Biochemist: The target is a pilus formation protein N-terminal domain-containing protein from Elstera.

Target sequence: MRYAFSALALACVTALSPLATAAPAKEERKVVVVRDRQTLNAVVPENGQLYILPGRGYTVTQSKVDKGIHLSFDATVGIILQAVRPTGGPKGQLNITLGDGRKVTLMMRTQKVGFENNYLILQ

Starting minibinder: SREERALERIVRRLERNLRRIERQGDLRAEELRAEERGDRVVIPIVKEDRRGDLIEFDIIIPKEELERPDIDITQVRIGDEAKPSVRIRLRDN

Folding the sequences together gives this model.
Amino acid sequence: MRYAFSALALACVTALSPLATAAPAKEERKVVVVRDRQTLNAVVPENGQLYILPGRGYTVTQSKVDKGIHLSFDATVGIILQAVRPTGGPKGQLNITLGDGRKVTLMMRTQKVGFENNYLILQ
Amino acid sequence: SREERALERIVRRLERNLRRIERQGDLRAEELRAEERGDRVVIPIVKEDRRGDLIEFDIIIPKEELERPDIDITQVRIGDEAKPSVRIRLRDN
């Protein structure tokens, strides 16, 4: 059984993981114990993705993300931000209410860095 | 197929909830398309708020989770601080 689907999303993923070298992709992980109304800064890797793991029950109350960044909500992982057009250093802002009601402002910028996968874990 | 029926139920529930949000006047939803990408199904959402600004995002569901009856994506809302918001919930039994 098959769905009639386009492969549009596949092209976007290919554009975000251009490491051509044999070296393993480096990942960055940061665990933040969030205070209510905290503002956090995060990097969207030009050649990868920012993953935000906000825990269960979160709500995104505002999203202002430049067109050069692709936003996805994965049902099991969380929030994924991909730099699909990194030219000009696209930026973004997400306002997040966590499952327990704490409010977080996440500011992000696209940047050339030495890692592909950037994980921001909100506790 | 079981995958197709599970996806159809999820899409119909999502469409129903998006139409309910649209009637509240905060967002306008377009017709939903489910796109298969490898081991995942991707549902692109394009919504326009009252100011005419576009809010674009994907909902990604791994195929092995399509048949879980308890995935709750019925509370998909996007807005500013005073408006509906996106909530994605995996059901606890």

Structural biologist: All structures and changes in binding here are computed predictions, and none is confirmed by measurement.

Biochemist: The first step swaps the binder's aspartate 58 to lysine and arginine 87 to tyrosine. What happens?

Structural biologist: The pair is predicted to impair binding, so the starting design remains the running best. These positions lie in the binder's third and fifth strands. Neither design can be placed reliably on the target, so contacts offer no explanation.

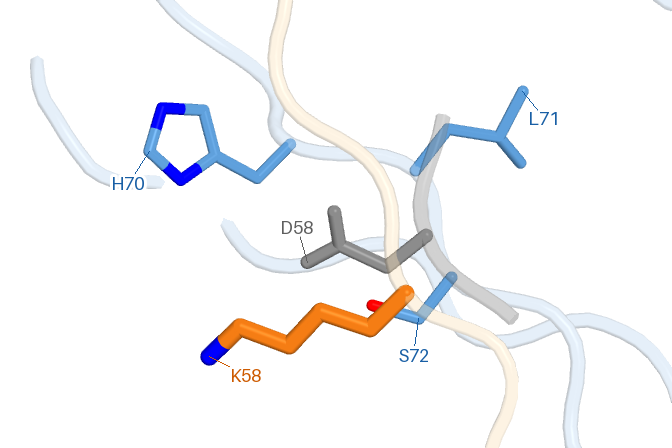
Aspartate 58 to lysine, with the old side chain in gray, the new one in orange, and target His70, Leu71 and Ser72 in blue. Here and below, any dashes link polar atoms that lie close in one sampled model; some don't hold up in repeat predictions, and the text doesn't count them.

Biochemist: What about phenylalanine 57 to tyrosine and valine 86 to isoleucine, in those same strands?

Structural biologist: Predicted affinity is about the same, and neither swap is kept. This variant does have a defined placement: its Tyr57 rests against target Leu71 and Phe73, while its Ile86 touches Phe73 and makes a backbone hydrogen bond with target Val60. Aromatic and branched side chains suit such a hydrophobic patch, but these bring no clear advantage.

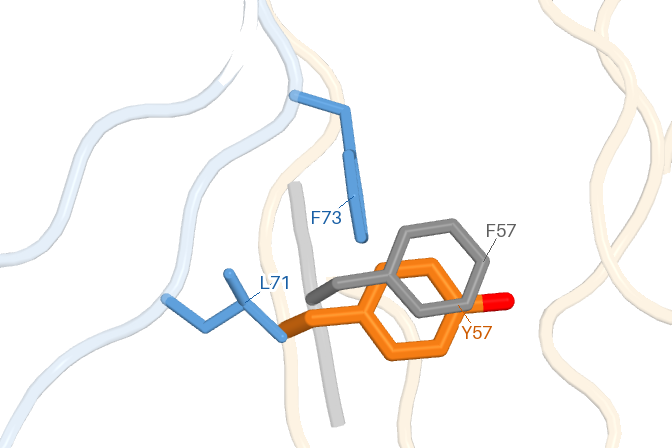
Phenylalanine 57 to tyrosine, with target Leu71 and Phe73.

Biochemist: And isoleucine 59 to tyrosine with isoleucine 60 to glutamate?

Structural biologist: Predicted affinity falls, and the starting design stays. The third strand gains a bulky ring and a negative charge, but without a trustworthy complex I can't blame either.

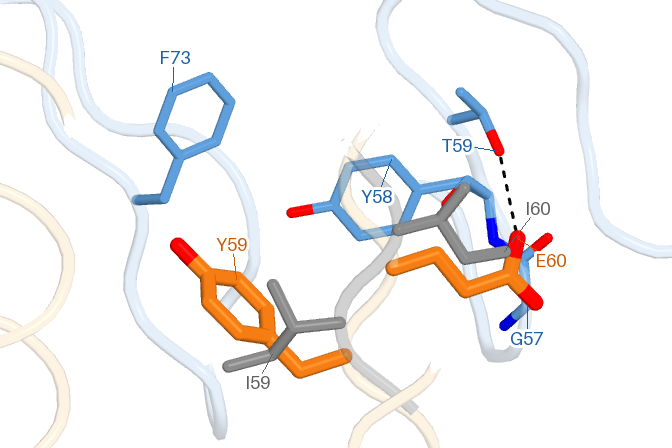
Isoleucine 60 to glutamate and isoleucine 59 to tyrosine, with the old binder overlaid on the new pose beside target Gly57, Tyr58, Thr59 and Phe73.

Biochemist: How do serine 1 to aspartate and glutamate 4 to leucine fare?

Structural biologist: Predicted binding is essentially unchanged, so both are left behind. They sit at the binder's amino terminus and in its first helix, and how it meets the target remains uncertain.

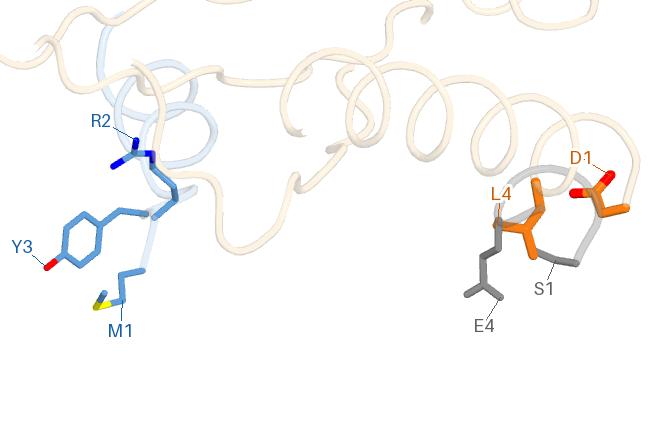
Glutamate 4 to leucine and serine 1 to aspartate, with target Met1, Arg2 and Tyr3.

Biochemist: What comes of aspartate 58 to glutamine with isoleucine 60 to glutamate?

Structural biologist: That variant is less likely to bind, by the model, and is dropped. In effect, a negative charge moves two places along the third strand. There is no dependable interface to show why that matters.

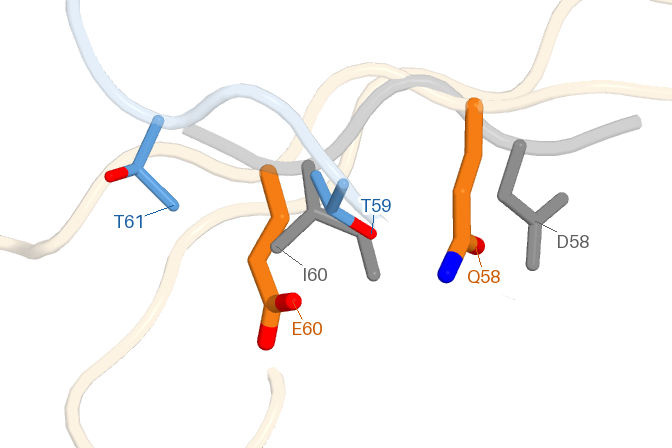
Isoleucine 60 to glutamate and aspartate 58 to glutamine, with the old binder overlaid on the new pose beside target Thr59 and Thr61.

Biochemist: Take proline 69 to valine, threonine 74 to valine and leucine 90 to glutamine. What do they do?

Structural biologist: Together they are predicted to improve binding, and this becomes the running best. The binder now has a defined position. Its Gln90, in the fifth strand, lies against target Arg56, plausibly a better neighbor for an amide than for leucine. In its fourth strand, Val69 grazes target Ala75 and Val74 makes no lasting contact. Valine favors strands, so those swaps may support the fold, though none of the three can be credited alone.

The binder's Asp58 and Ile60 hydrogen bond through their backbones to target Leu71, Phe73 and Ala75, and its Val86 does likewise with target Val60. The third and fifth strands thus each pair with a target strand.

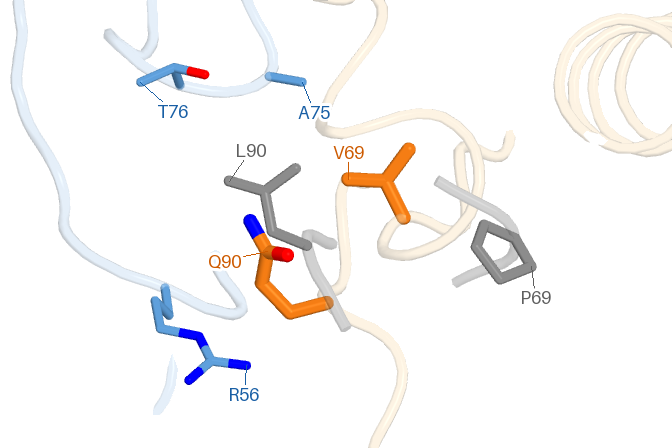
Leucine 90 to glutamine and proline 69 to valine, with target Arg56, Ala75 and Thr76.

Biochemist: From that design, what about aspartate 58 to tyrosine and isoleucine 59 to valine?

Structural biologist: They are predicted to weaken binding and aren't kept. Besides pairing backbones, binder Asp58 hydrogen bonds to target His70, whereas binder Ile59 only brushes target Phe73. The variant has no reliable placement. Losing the small carboxylate beside the histidine is a plausible cause, but the swaps come together.

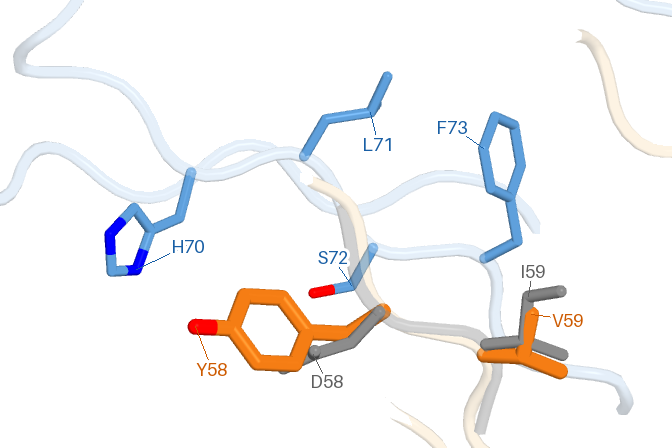
Aspartate 58 to tyrosine and isoleucine 59 to valine, with target His70, Leu71, Ser72 and Phe73.

Biochemist: And phenylalanine 57 to glutamine, aspartate 58 to valine and isoleucine 61 to glutamine?

Structural biologist: Predicted affinity falls sharply, so the running best stands. In it, binder Phe57 covers target Leu71 and Phe73, and binder Ile61 meets target Ala75. Polar glutamines probably suit those nonpolar surfaces poorly, and valine's side chain cannot hydrogen bond to target His70. The variant's own contacts are too uncertain to read.

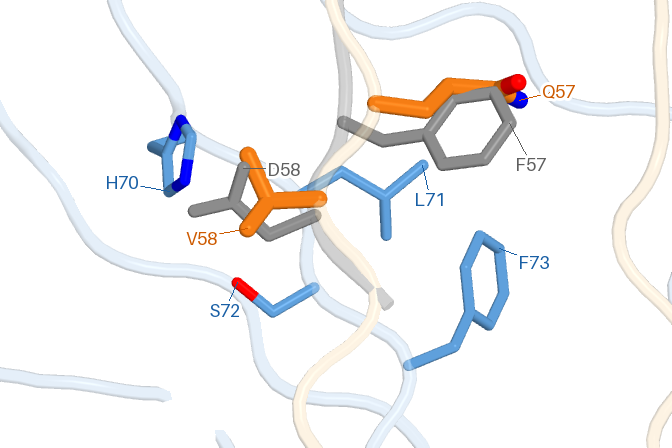
Aspartate 58 to valine and phenylalanine 57 to glutamine, overlaid on the earlier pose with target His70, Leu71, Ser72 and Phe73.

Biochemist: What happens with phenylalanine 57 to tyrosine and isoleucine 60 to proline?

Structural biologist: This step is predicted to impair binding severely and is discarded. Binder Ile60 lies against target Ser72 and Asp74 and pairs its backbone with target Phe73 and Ala75, while the variant finds no settled position. Proline lacks the amide hydrogen needed for that pairing. I suspect it more than the tyrosine, which appears in an earlier neutral step.

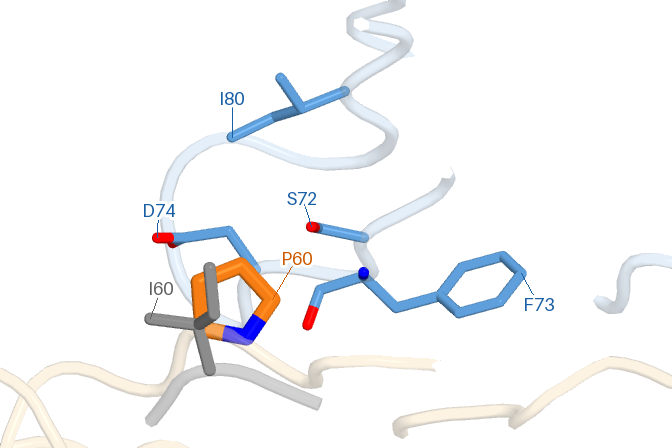
Isoleucine 60 to proline, overlaid on the earlier pose with target Ser72, Phe73, Asp74 and Ile80.

Biochemist: How about aspartate 58 to leucine, valine 69 to arginine and glutamine 90 to methionine?

Structural biologist: By the model, the result is far less likely to bind, and nothing carries forward. The old residues touch target His70, Ala75 and Arg56, respectively, and the new ones can't be located with confidence. Leucine is roughly aspartate's shape without its polarity, so the histidine bond may again matter, though either companion swap could contribute.

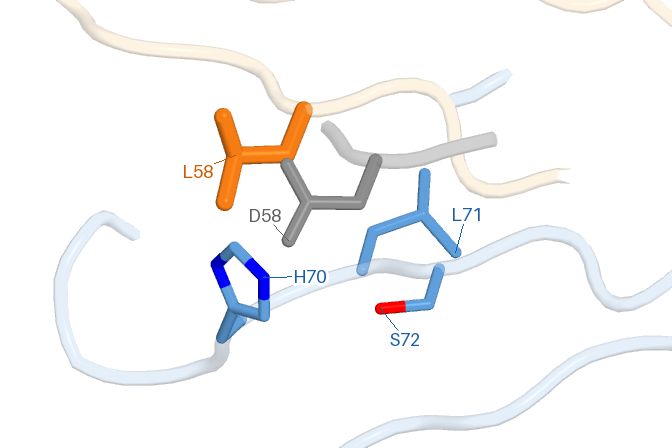
Aspartate 58 to leucine, overlaid on the earlier pose with target His70, Leu71 and Ser72.

Biochemist: What of glutamate 56 to valine, isoleucine 60 to phenylalanine and valine 86 to tyrosine?

Structural biologist: They are predicted to weaken binding greatly, leaving the running best as it is. Binder Glu56 has no persistent contact, but Ile60 and Val86 both pair with target strands, and Val86 also nestles against target Phe73. Large rings may crowd those sites, although no credible complex emerges to show it.

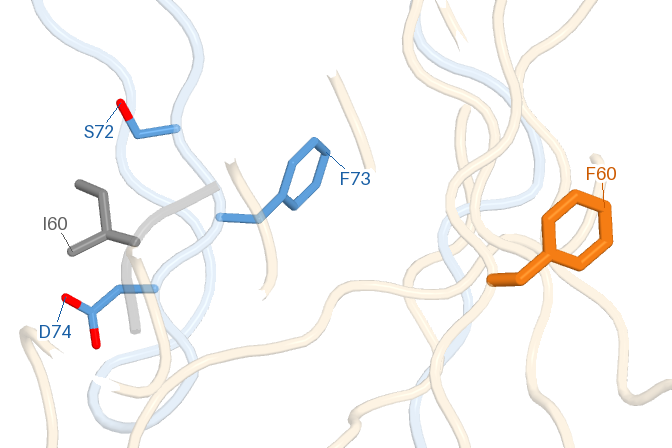
Isoleucine 60 to phenylalanine, overlaid on the earlier pose with target Ser72, Phe73 and Asp74.

Biochemist: And isoleucine 60 to arginine with glutamate 64 to aspartate?

Structural biologist: Predicted affinity rises sharply, and both swaps enter the running best. Binder Arg60 keeps isoleucine's backbone bonds and packing, and adds a salt bridge to target Asp74. Its long stem can lie along the surface while its positive tip meets the carboxylate. Elsewhere, binder Arg40 gains a hydrogen bond to target Thr76, binder Glu65 settles against that threonine, and binder Val69 closes on target Ala75. The binder's Asp64, in a loop, stays out of regular contact, so arginine looks the likelier cause.

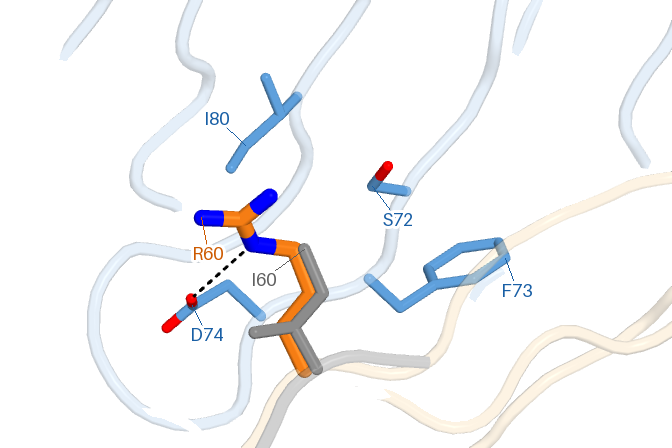
Isoleucine 60 to arginine, with target Ser72, Phe73, Asp74 and Ile80.

Biochemist: What follows from aspartate 49 to asparagine with arginine 60 to isoleucine?

Structural biologist: The pair is predicted to impair binding and is set aside. Binder Ile60 retains the backbone pairing but loses the salt bridge. The binder shifts, and its Arg40, Pro62 and Glu65 lose their contacts with target Thr76. Position 49, in its second strand, has no stable target contact either way.

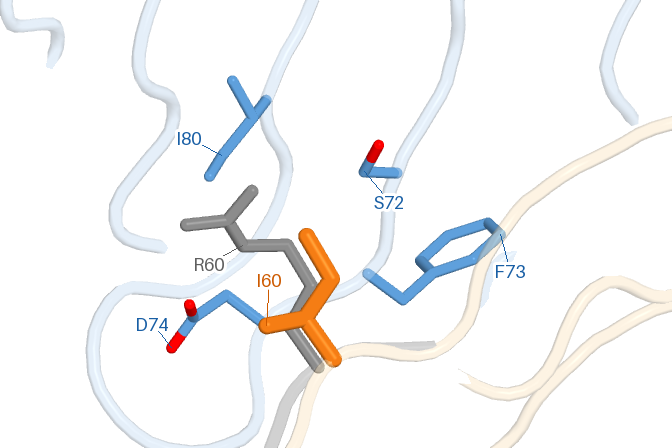
Arginine 60 to isoleucine, with target Ser72, Phe73, Asp74 and Ile80.

Biochemist: And arginine 20 to glutamate with arginine 60 to isoleucine?

Structural biologist: Predicted affinity falls steeply, so neither is adopted. The bridge to target Asp74 disappears again, along with the Arg40 and Glu65 contacts to target Thr76 and Val69's packing against target Ala75. Both reversions retain binder Asp64, which supports Arg60 as the useful swap. Position 20, in the binder's first helix, makes no sustained target contact, so the contacts don't explain why this drop is larger.

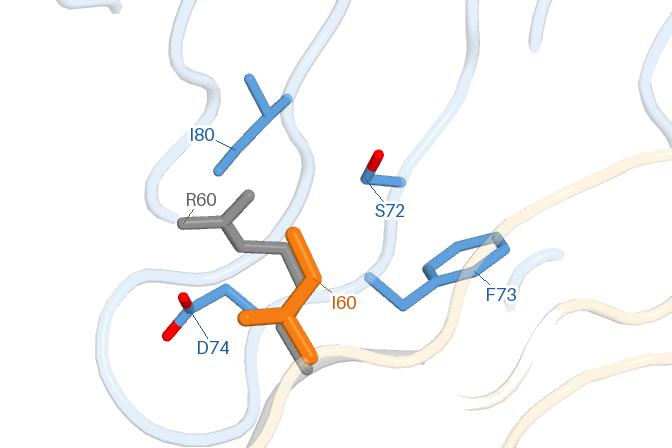
Arginine 60 to isoleucine, shown beside target Ser72, Phe73, Asp74 and Ile80.

Biochemist: What do proline 84 to leucine and arginine 89 to alanine do in the fifth strand?

Structural biologist: They are predicted to strengthen binding, giving a new running best. Binder Pro84 only skims target Val60 and Ser63, whereas Leu84 makes a backbone hydrogen bond with target Gln62. Neighboring binder Lys83 gains one to the backbone of target Ser63. Removing proline probably lets the strand pairing extend. Binder Ala89 lightly touches target Gly57, where arginine has no regular contact, and may also contribute. In exchange, some packing against target Ala75 and Thr61 is lost.

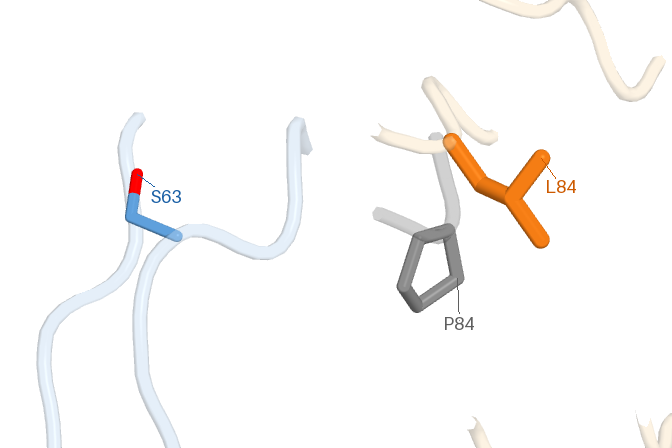
Proline 84 to leucine, with target Ser63.

Biochemist: How about glutamate 8 to arginine, glutamate 56 to arginine and leucine 84 to proline?

Structural biologist: That design is less likely to bind, by the model, and isn't kept. The hydrogen bonds to target Gln62 and Ser63 vanish, although binder Ser85 regains its packing against target Thr61. Binder position 8 has no consistent contact, and position 56 only grazes the target before and after. This fits proline cutting the pairing short, though the charge reversals could also matter.

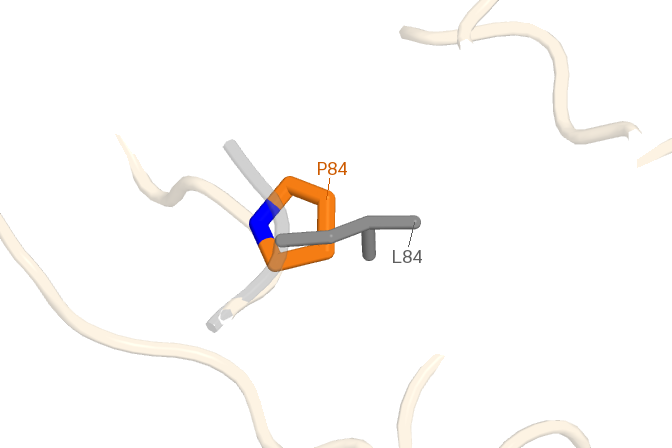
Leucine 84 to proline, with no target residue near enough to be drawn.

Biochemist: Which design is best overall?

Structural biologist: The one carrying Val69, Val74 and Gln90, then Arg60 and Asp64, then Leu84 and Ala89. Its predicted affinity is far above the starting design's, and its interface is modelled with confidence.

Its sequence is: SREERALERIVRRLERNLRRIERQGDLRAEELRAEERGDRVVIPIVKEDRRGDLIEFDIRIPKDELERVDIDIVQVRIGDEAKLSVRIAQRDN

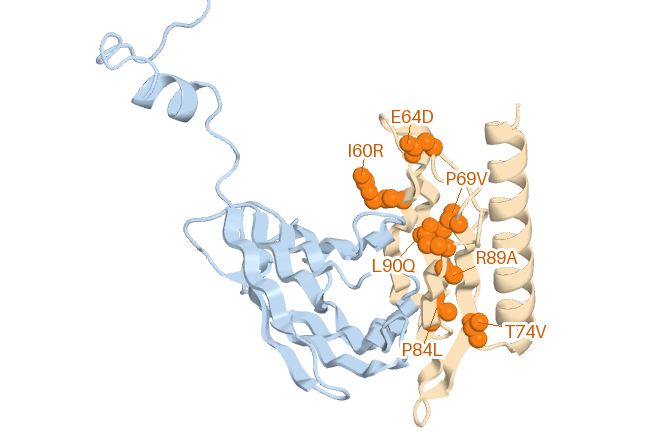
The whole final complex, with the target in pale blue, the binder in pale orange and side chains that differ from the start as orange spheres.

Biochemist: So what does this target want from a binder?

Structural biologist: The predictions favor two strands with backbones available for pairing. Binder positions 58 and 60 pair with target Leu71, Phe73 and Ala75, while positions 84, 86 and 88 pair with target Gln62, Val60 and Tyr58.

For side chains, they favor aspartate at binder position 58 for target His70, and arginine at 60 for target Asp74, supported by binder Arg40 reaching both Asp74 and Thr76. The binder's hydrophobic Phe57 and Val86 cover the target's Leu71 and Phe73 patch, its Ile88 meets target Tyr58 and Ala75, and its polar Gln90 lies beside target Arg56.

They disfavor proline at binder positions 60 and 84, glutamate or phenylalanine at 60, and every replacement tried for Asp58. Glutamine at 57 and 61 and tyrosine at 86 also warrant caution. Each of those swaps comes with others, so these preferences remain inferences.